Scientist: The target is a pentapeptide repeat-containing protein from Nostocaceae, with this sequence: MSQHLSSKELGELFFEIDSQPSLKLSELAKTAGLSLAEDYIGADLSDEDLSEDNLSNANFTGANLSNAKLHKTNLSGAILNNADLRNANLSDSNLSDTDLSNANLSGANLFHANLNNSNLKNANLRLR

The starting nanobody, numbered sequentially along its chain, is: EVQLVESGGGLVQPGGSLRLSCAASGRTSSIDVMAWFRQAPGQEREFVAGIIIAFETTLYADSVRGRFTNSRDNSKNTLYLQMNSLRAEDTAVYYCAALVDLDGLDPHDPDDYDYWGQGTLVTVSS

In silico complex, binder last:
Amino acid sequence: MSQHLSSKELGELFFEIDSQPSLKLSELAKTAGLSLAEDYIGADLSDEDLSEDNLSNANFTGANLSNAKLHKTNLSGAILNNADLRNANLSDSNLSDTDLSNANLSGANLFHANLNNSNLKNANLRLR
Amino acid sequence: EVQLVESGGGLVQPGGSLRLSCAASGRTSSIDVMAWFRQAPGQEREFVAGIIIAFETTLYADSVRGRFTNSRDNSKNTLYLQMNSLRAEDTAVYYCAALVDLDGLDPHDPDDYDYWGQGTLVTVSS
């Protein structure tokens, strides 16, 4: 069921999201008929605004989410193994039941995030 | 050095409530995580609840989520564990622990913690 989105497909999705601020990544992928919307392996989502979206159970393995805005985002059950989350804003996000192992969370804002039952093994979480 | 002293353990009936306290003293200003672990006889020490202090982020094991509440009194360097709806399987020695530098470590892993209290016994029995 899951497939890896190409760089071109991701660029097209980001362009649509940036041009329509109320449009959520989860909604755009569904309207495009892509079952891949919940599979973002290796995706470059750096600097994107994904706030308040429902991305539960999405696969972000190895994705670049550096500097992403993830405020109040539902990421419950997401796979974030080896993801780059440097300087991401994860405040008030739901990260319950996530795999954050080996993720780079250096400089990330986790204020009031829900990390219940998350796996943080080997995650880089330098608190400045 | 950091010293951690737990209190509040005791005997309680199933369905009852208990509040544990952990008083931290010493060089407490550099601690990243304060947490509760528990160990029943013949079992490994397991994570119960924790707080990543800089983010005021609380973490709970699935077995206690919704029944236990972790909180902190900043003015007294005291970590609390409010335990409600207690069950026989909650019977254990409860330990307070402190993790100084979270970078690269997992707050659920007891082997990653730097300082430990002496433990306080909680017995849930009818």

Colleague: Every structure and outcome here is computed, with effects inferred by comparing predicted interfaces, and nothing is measured.

Scientist: What happens in the first mutant, S30->D/T58->K/L105->H, spanning the binder's CDR1, CDR2 and CDR3?

Colleague: The modelled interface improves, and this becomes the template. D30 grazes target R128, where serine had no stable contact, while K58 and H105 keep only some of their predecessors' faint contacts. Elsewhere, binder H108 gains packing and a backbone hydrogen bond at target N117, and binder Y60 stops packing against target N116. No single substitution can be credited.

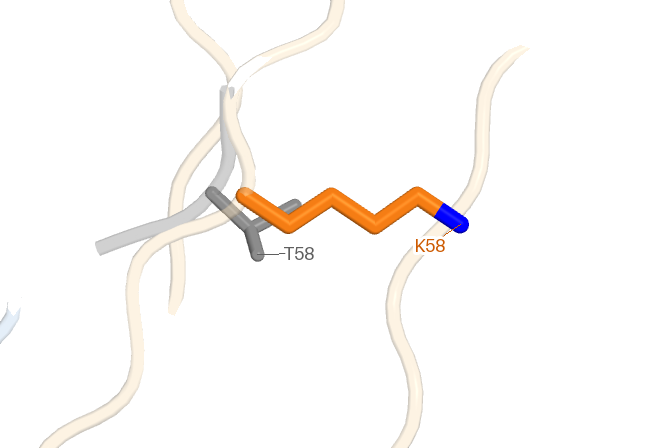
The binder's T58->K site, with no target residue near enough to draw; close-ups show old side chains in gray, new ones in orange and target residues in blue. Dashes in these pictures mark polar contacts in a single prediction; some don't hold up in repeat predictions, and the text doesn't count them.

Scientist: What about L59->S in CDR2?

Colleague: It gives a predicted gain and joins the template. Leucine packed against target L115, whereas serine hydrogen-bonds to that residue's backbone. A small polar group seems to suit this spot, even though binder H108 loses its contacts with target N117 and binder D62 approaches the like-charged target D97.

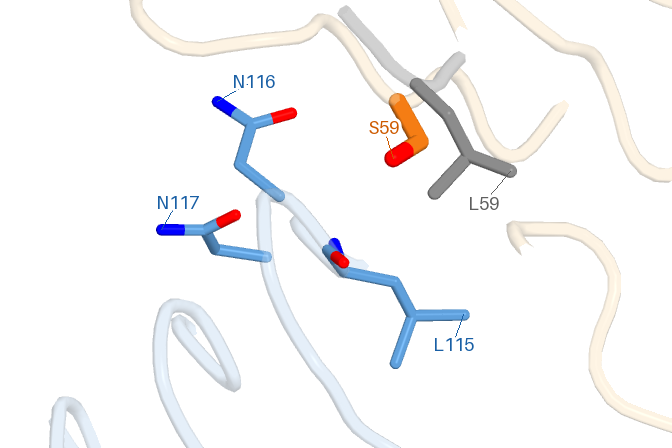
L59->S with target L115, N116 and N117.

Scientist: And D101->Q/L102->Y/H105->Y, all in CDR3?

Colleague: Predicted affinity decreases sharply. Y102 adds target L127 to leucine's packing on L125, but Q101 loses a glancing contact with target R128, and Y105 one with target L120. Hydrogen bonds also disappear from binder D103 to the target's L125 backbone and from binder D62 to target N117. Those may outweigh the extra packing, though the blame can't be divided among the substitutions.

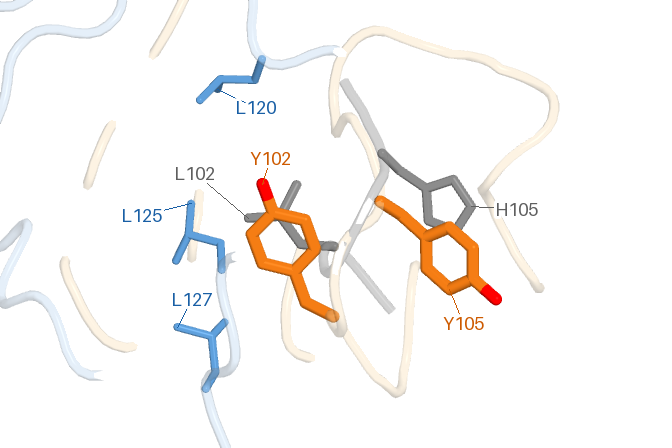
L102->Y and H105->Y with target L120, L125 and L127.

Scientist: How does G104->D in the same loop fare?

Colleague: It is expected to hurt. Glycine makes backbone-to-backbone hydrogen bonds with target N122 and A123, and aspartate keeps only the A123 bond. Glycine's flexibility probably lets the loop lie along the target's main chain. A new bond from binder S29's backbone to target R128 doesn't compensate.

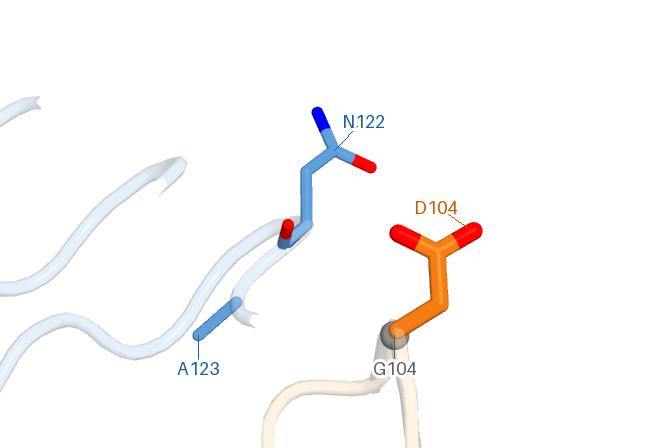
G104->D with target N122 and A123.

Scientist: What does H108->W do, further along CDR3?

Colleague: The modelled interface deteriorates. Histidine hydrogen-bonds to the backbone of target L115 and S118 and packs against S118. Tryptophan keeps the S118 bond but only packs against L115, and binder D106 loses its packing on target L120. The larger ring may be a poor fit for a site that favors backbone bonding.

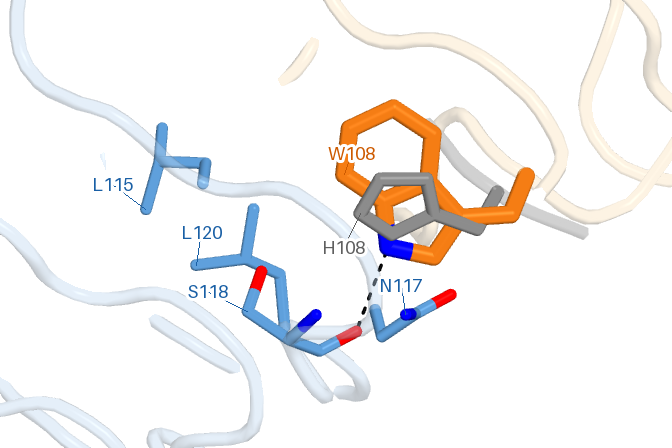
H108->W with target L115, N117, S118 and L120.

Scientist: Suppose CDR3 takes D103->L.

Colleague: That brings a large predicted loss. Aspartate lies against target N124, L125 and R126 and hydrogen-bonds to the L125 backbone. Leucine still touches N124 and R126, but its nonpolar side chain cannot make that bond. It also removes a negative charge beside the target's arginine, which may add to the cost.

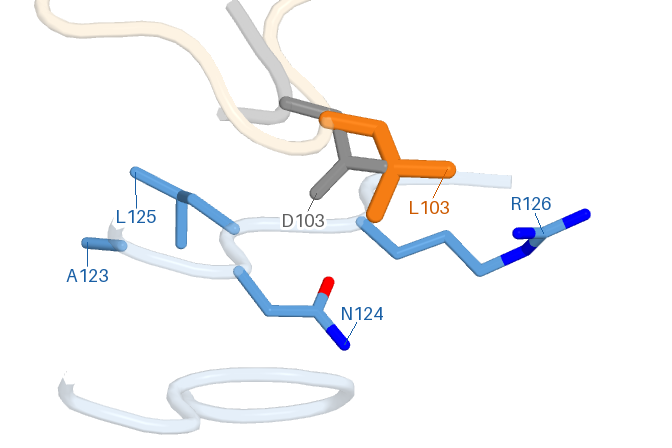
D103->L with target A123, N124, L125 and R126.

Scientist: And H105->K, nearby?

Colleague: Predicted affinity is essentially unchanged, so the template keeps histidine. Both side chains only skim target L120 and A123, with lysine also brushing N122. The position seems too peripheral for this exchange to matter.

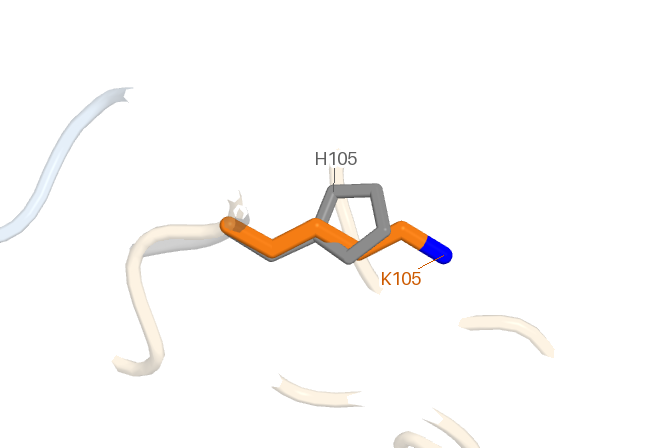
The H105->K site, with no target residue near enough to draw.

Scientist: Back in CDR2, what comes of T57->M?

Colleague: It is expected to hurt badly. Both residues pack against target A113 and L115, but methionine lacks threonine's hydrogen bond to the target's L110 backbone. That loss needn't be the cause, since the longer side chain may simply crowd the site.

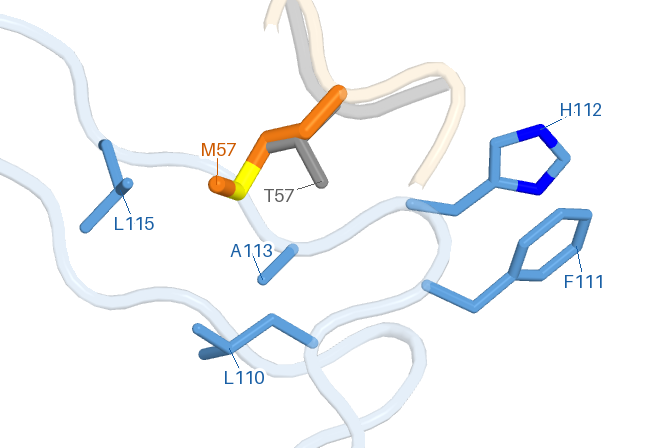
T57->M with target L110, F111, H112, A113 and L115.

Scientist: How about G104->Y in CDR3?

Colleague: The result is a predicted loss. Tyrosine packs along target N122, A123 and N124 and hydrogen-bonds to N124, while binder S59 gains packing on target L115. Yet, like aspartate, it gives up the backbone bond to target N122. The main-chain pairing that glycine allows appears to be worth more than added side-chain contact.

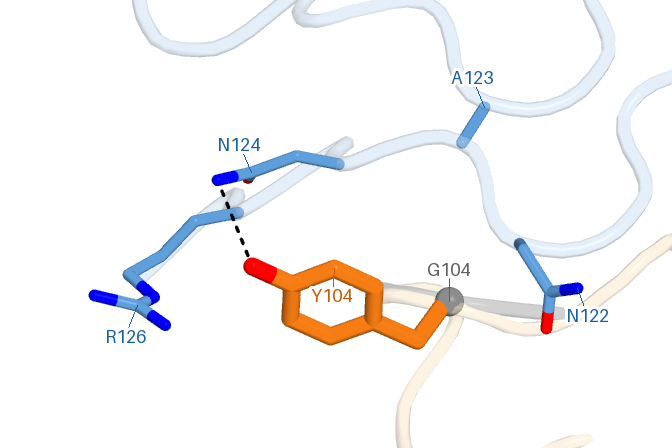
G104->Y with target N122, A123, N124 and R126.

Scientist: And the CDR3 combination D101->P/D103->S/D106->N?

Colleague: Predicted affinity decreases. P101 loses the light touch on target R128. S103 preserves the bond to the target's L125 backbone but no longer packs against N124 or R126. N106 trades packing on target L120 for hydrogen bonds to N119 and the L120 backbone, while staying against K121. Each substitution removes a negative charge near a basic target residue, a plausible cost, though none is isolated here.

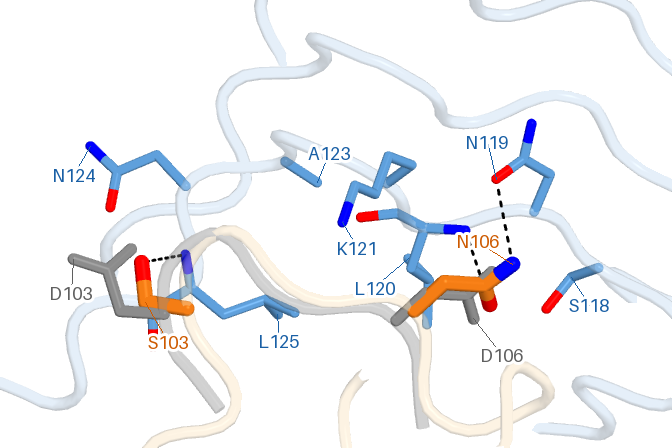
D103->S and D106->N with target S118, N119, L120, K121, A123, N124 and L125.

Scientist: What happens with T57->A in CDR2?

Colleague: This is expected to help, and alanine enters the template. It keeps the packing on target A113 while giving up contact with L115 and the bond to L110, so that bond is evidently dispensable. Meanwhile, binder K58 pairs backbones with target A113, binder I52 packs against target L115, and binder I31's backbone bonds to target R128. Binder D62 also leaves the like-charged target D97. A smaller side chain probably lets CDR2 settle closer, which fits methionine's result.

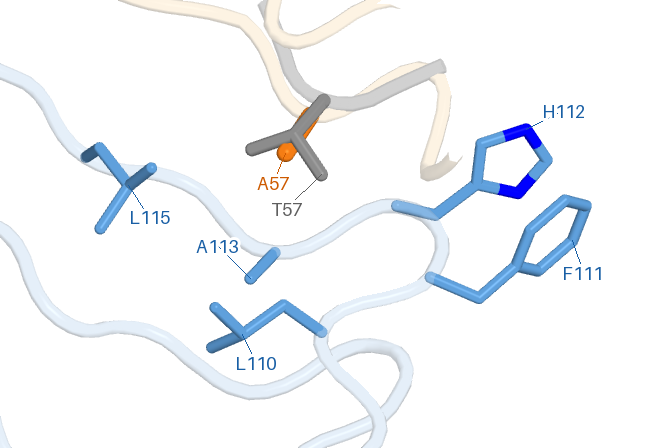
T57->A with target L110, F111, H112, A113 and L115.

Scientist: Does S29->N in CDR1 change anything?

Colleague: The modelled interface is about as good as before, and serine stays. Serine only grazes target R128 and asparagine has no lasting contact, so little seems to be at stake.

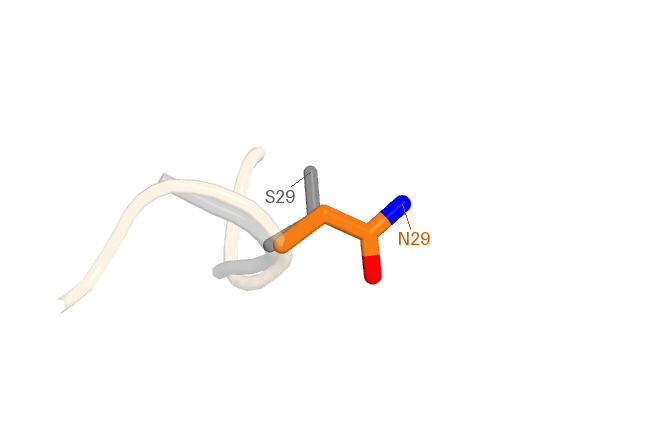
The S29->N site, with no target residue near enough to draw.

Scientist: What about D30->Y/E56->N/D106->T, one in each CDR?

Colleague: The modelled interface deteriorates markedly. Y30 turns a faint contact with target R128 into a hydrogen bond through its own backbone. N56 keeps the bond to target H112 and adds packing there, and T106 packs against target L120 and K121 as aspartate did. These contacts don't explain the drop. Removing acidic side chains near target R128 and K121 might contribute.

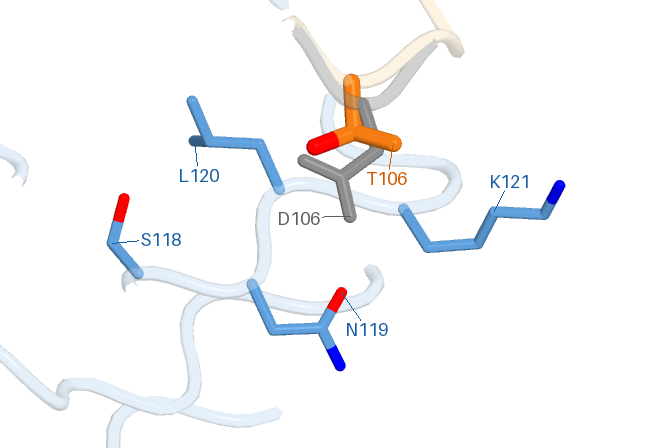
D106->T with target S118, N119, L120 and K121.

Scientist: And I52->M in CDR2?

Colleague: It comes out as a predicted loss. Methionine retains isoleucine's packing on target L115 and also reaches L110, so the contacts offer no clear reason. Perhaps the branched, less flexible isoleucine holds the loop in shape better.

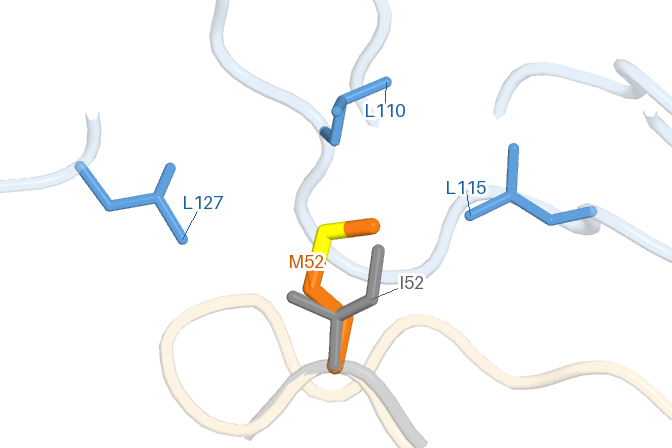
I52->M with target L110, L115 and L127.

Scientist: How does A57->F in that loop turn out?

Colleague: Predicted affinity decreases steeply. Phenylalanine packs against target H112 and L115 instead of A113. Binder S59, L102 and D103 gain contacts, but the I31 bond to target R128, the I52 packing on target L115 and the E56 bond to target H112 all vanish. As with methionine, bulk here seems to keep CDR2 from seating properly.

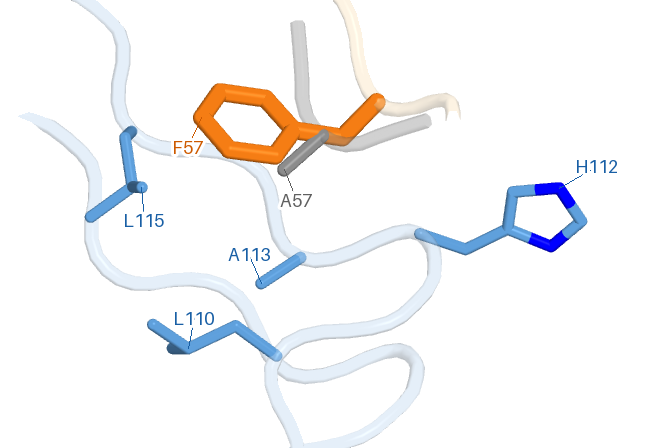
A57->F with target L110, H112, A113 and L115.

Scientist: Which design is best overall?

Colleague: The template carrying S30->D/T57->A/T58->K/L59->S/L105->H. It shows a large predicted gain over the start, and its interface is modelled with confidence. Its sequence is: EVQLVESGGGLVQPGGSLRLSCAASGRTSDIDVMAWFRQAPGQEREFVAGIIIAFEAKSYADSVRGRFTNSRDNSKNTLYLQMNSLRAEDTAVYYCAALVDLDGHDPHDPDDYDYWGQGTLVTVSS

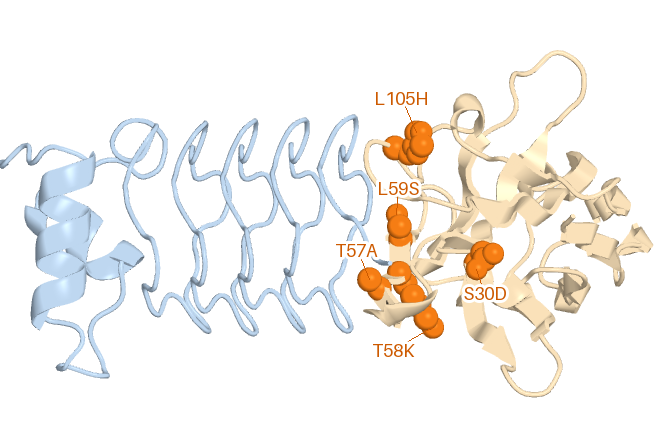
The final complex, with the target in pale blue, the binder in pale orange and side chains that differ from the start as orange spheres.

Scientist: So what does this target want from a binder?

Colleague: The predictions favor a binder that follows the backbone of the target's C-terminal loops, from N109 to R128. In CDR2, that means a very small residue at 57, serine at 59 and isoleucine at 52, with K58 pairing its backbone with target A113 and L115. Binder F55, never varied, supplies aromatic packing against target N109, L110, F111 and L127.

In CDR3, they favor glycine at 104 and histidine at 108 for hydrogen bonds to the target's backbone, and aspartate at 103, which bonds to target L125 and forms a salt bridge with R126. Binder L102, D106 and P107 add packing, and in CDR1, D32 forms a salt bridge with target R128. Binder positions 29 and 105 appear more tolerant.

The predictions argue against bulk at 57 or 108, a nonpolar residue at 103, replacing G104 and, more tentatively, removing several acidic residues at once. Extra side-chain contact tends not to pay when it costs a bond to the target's backbone.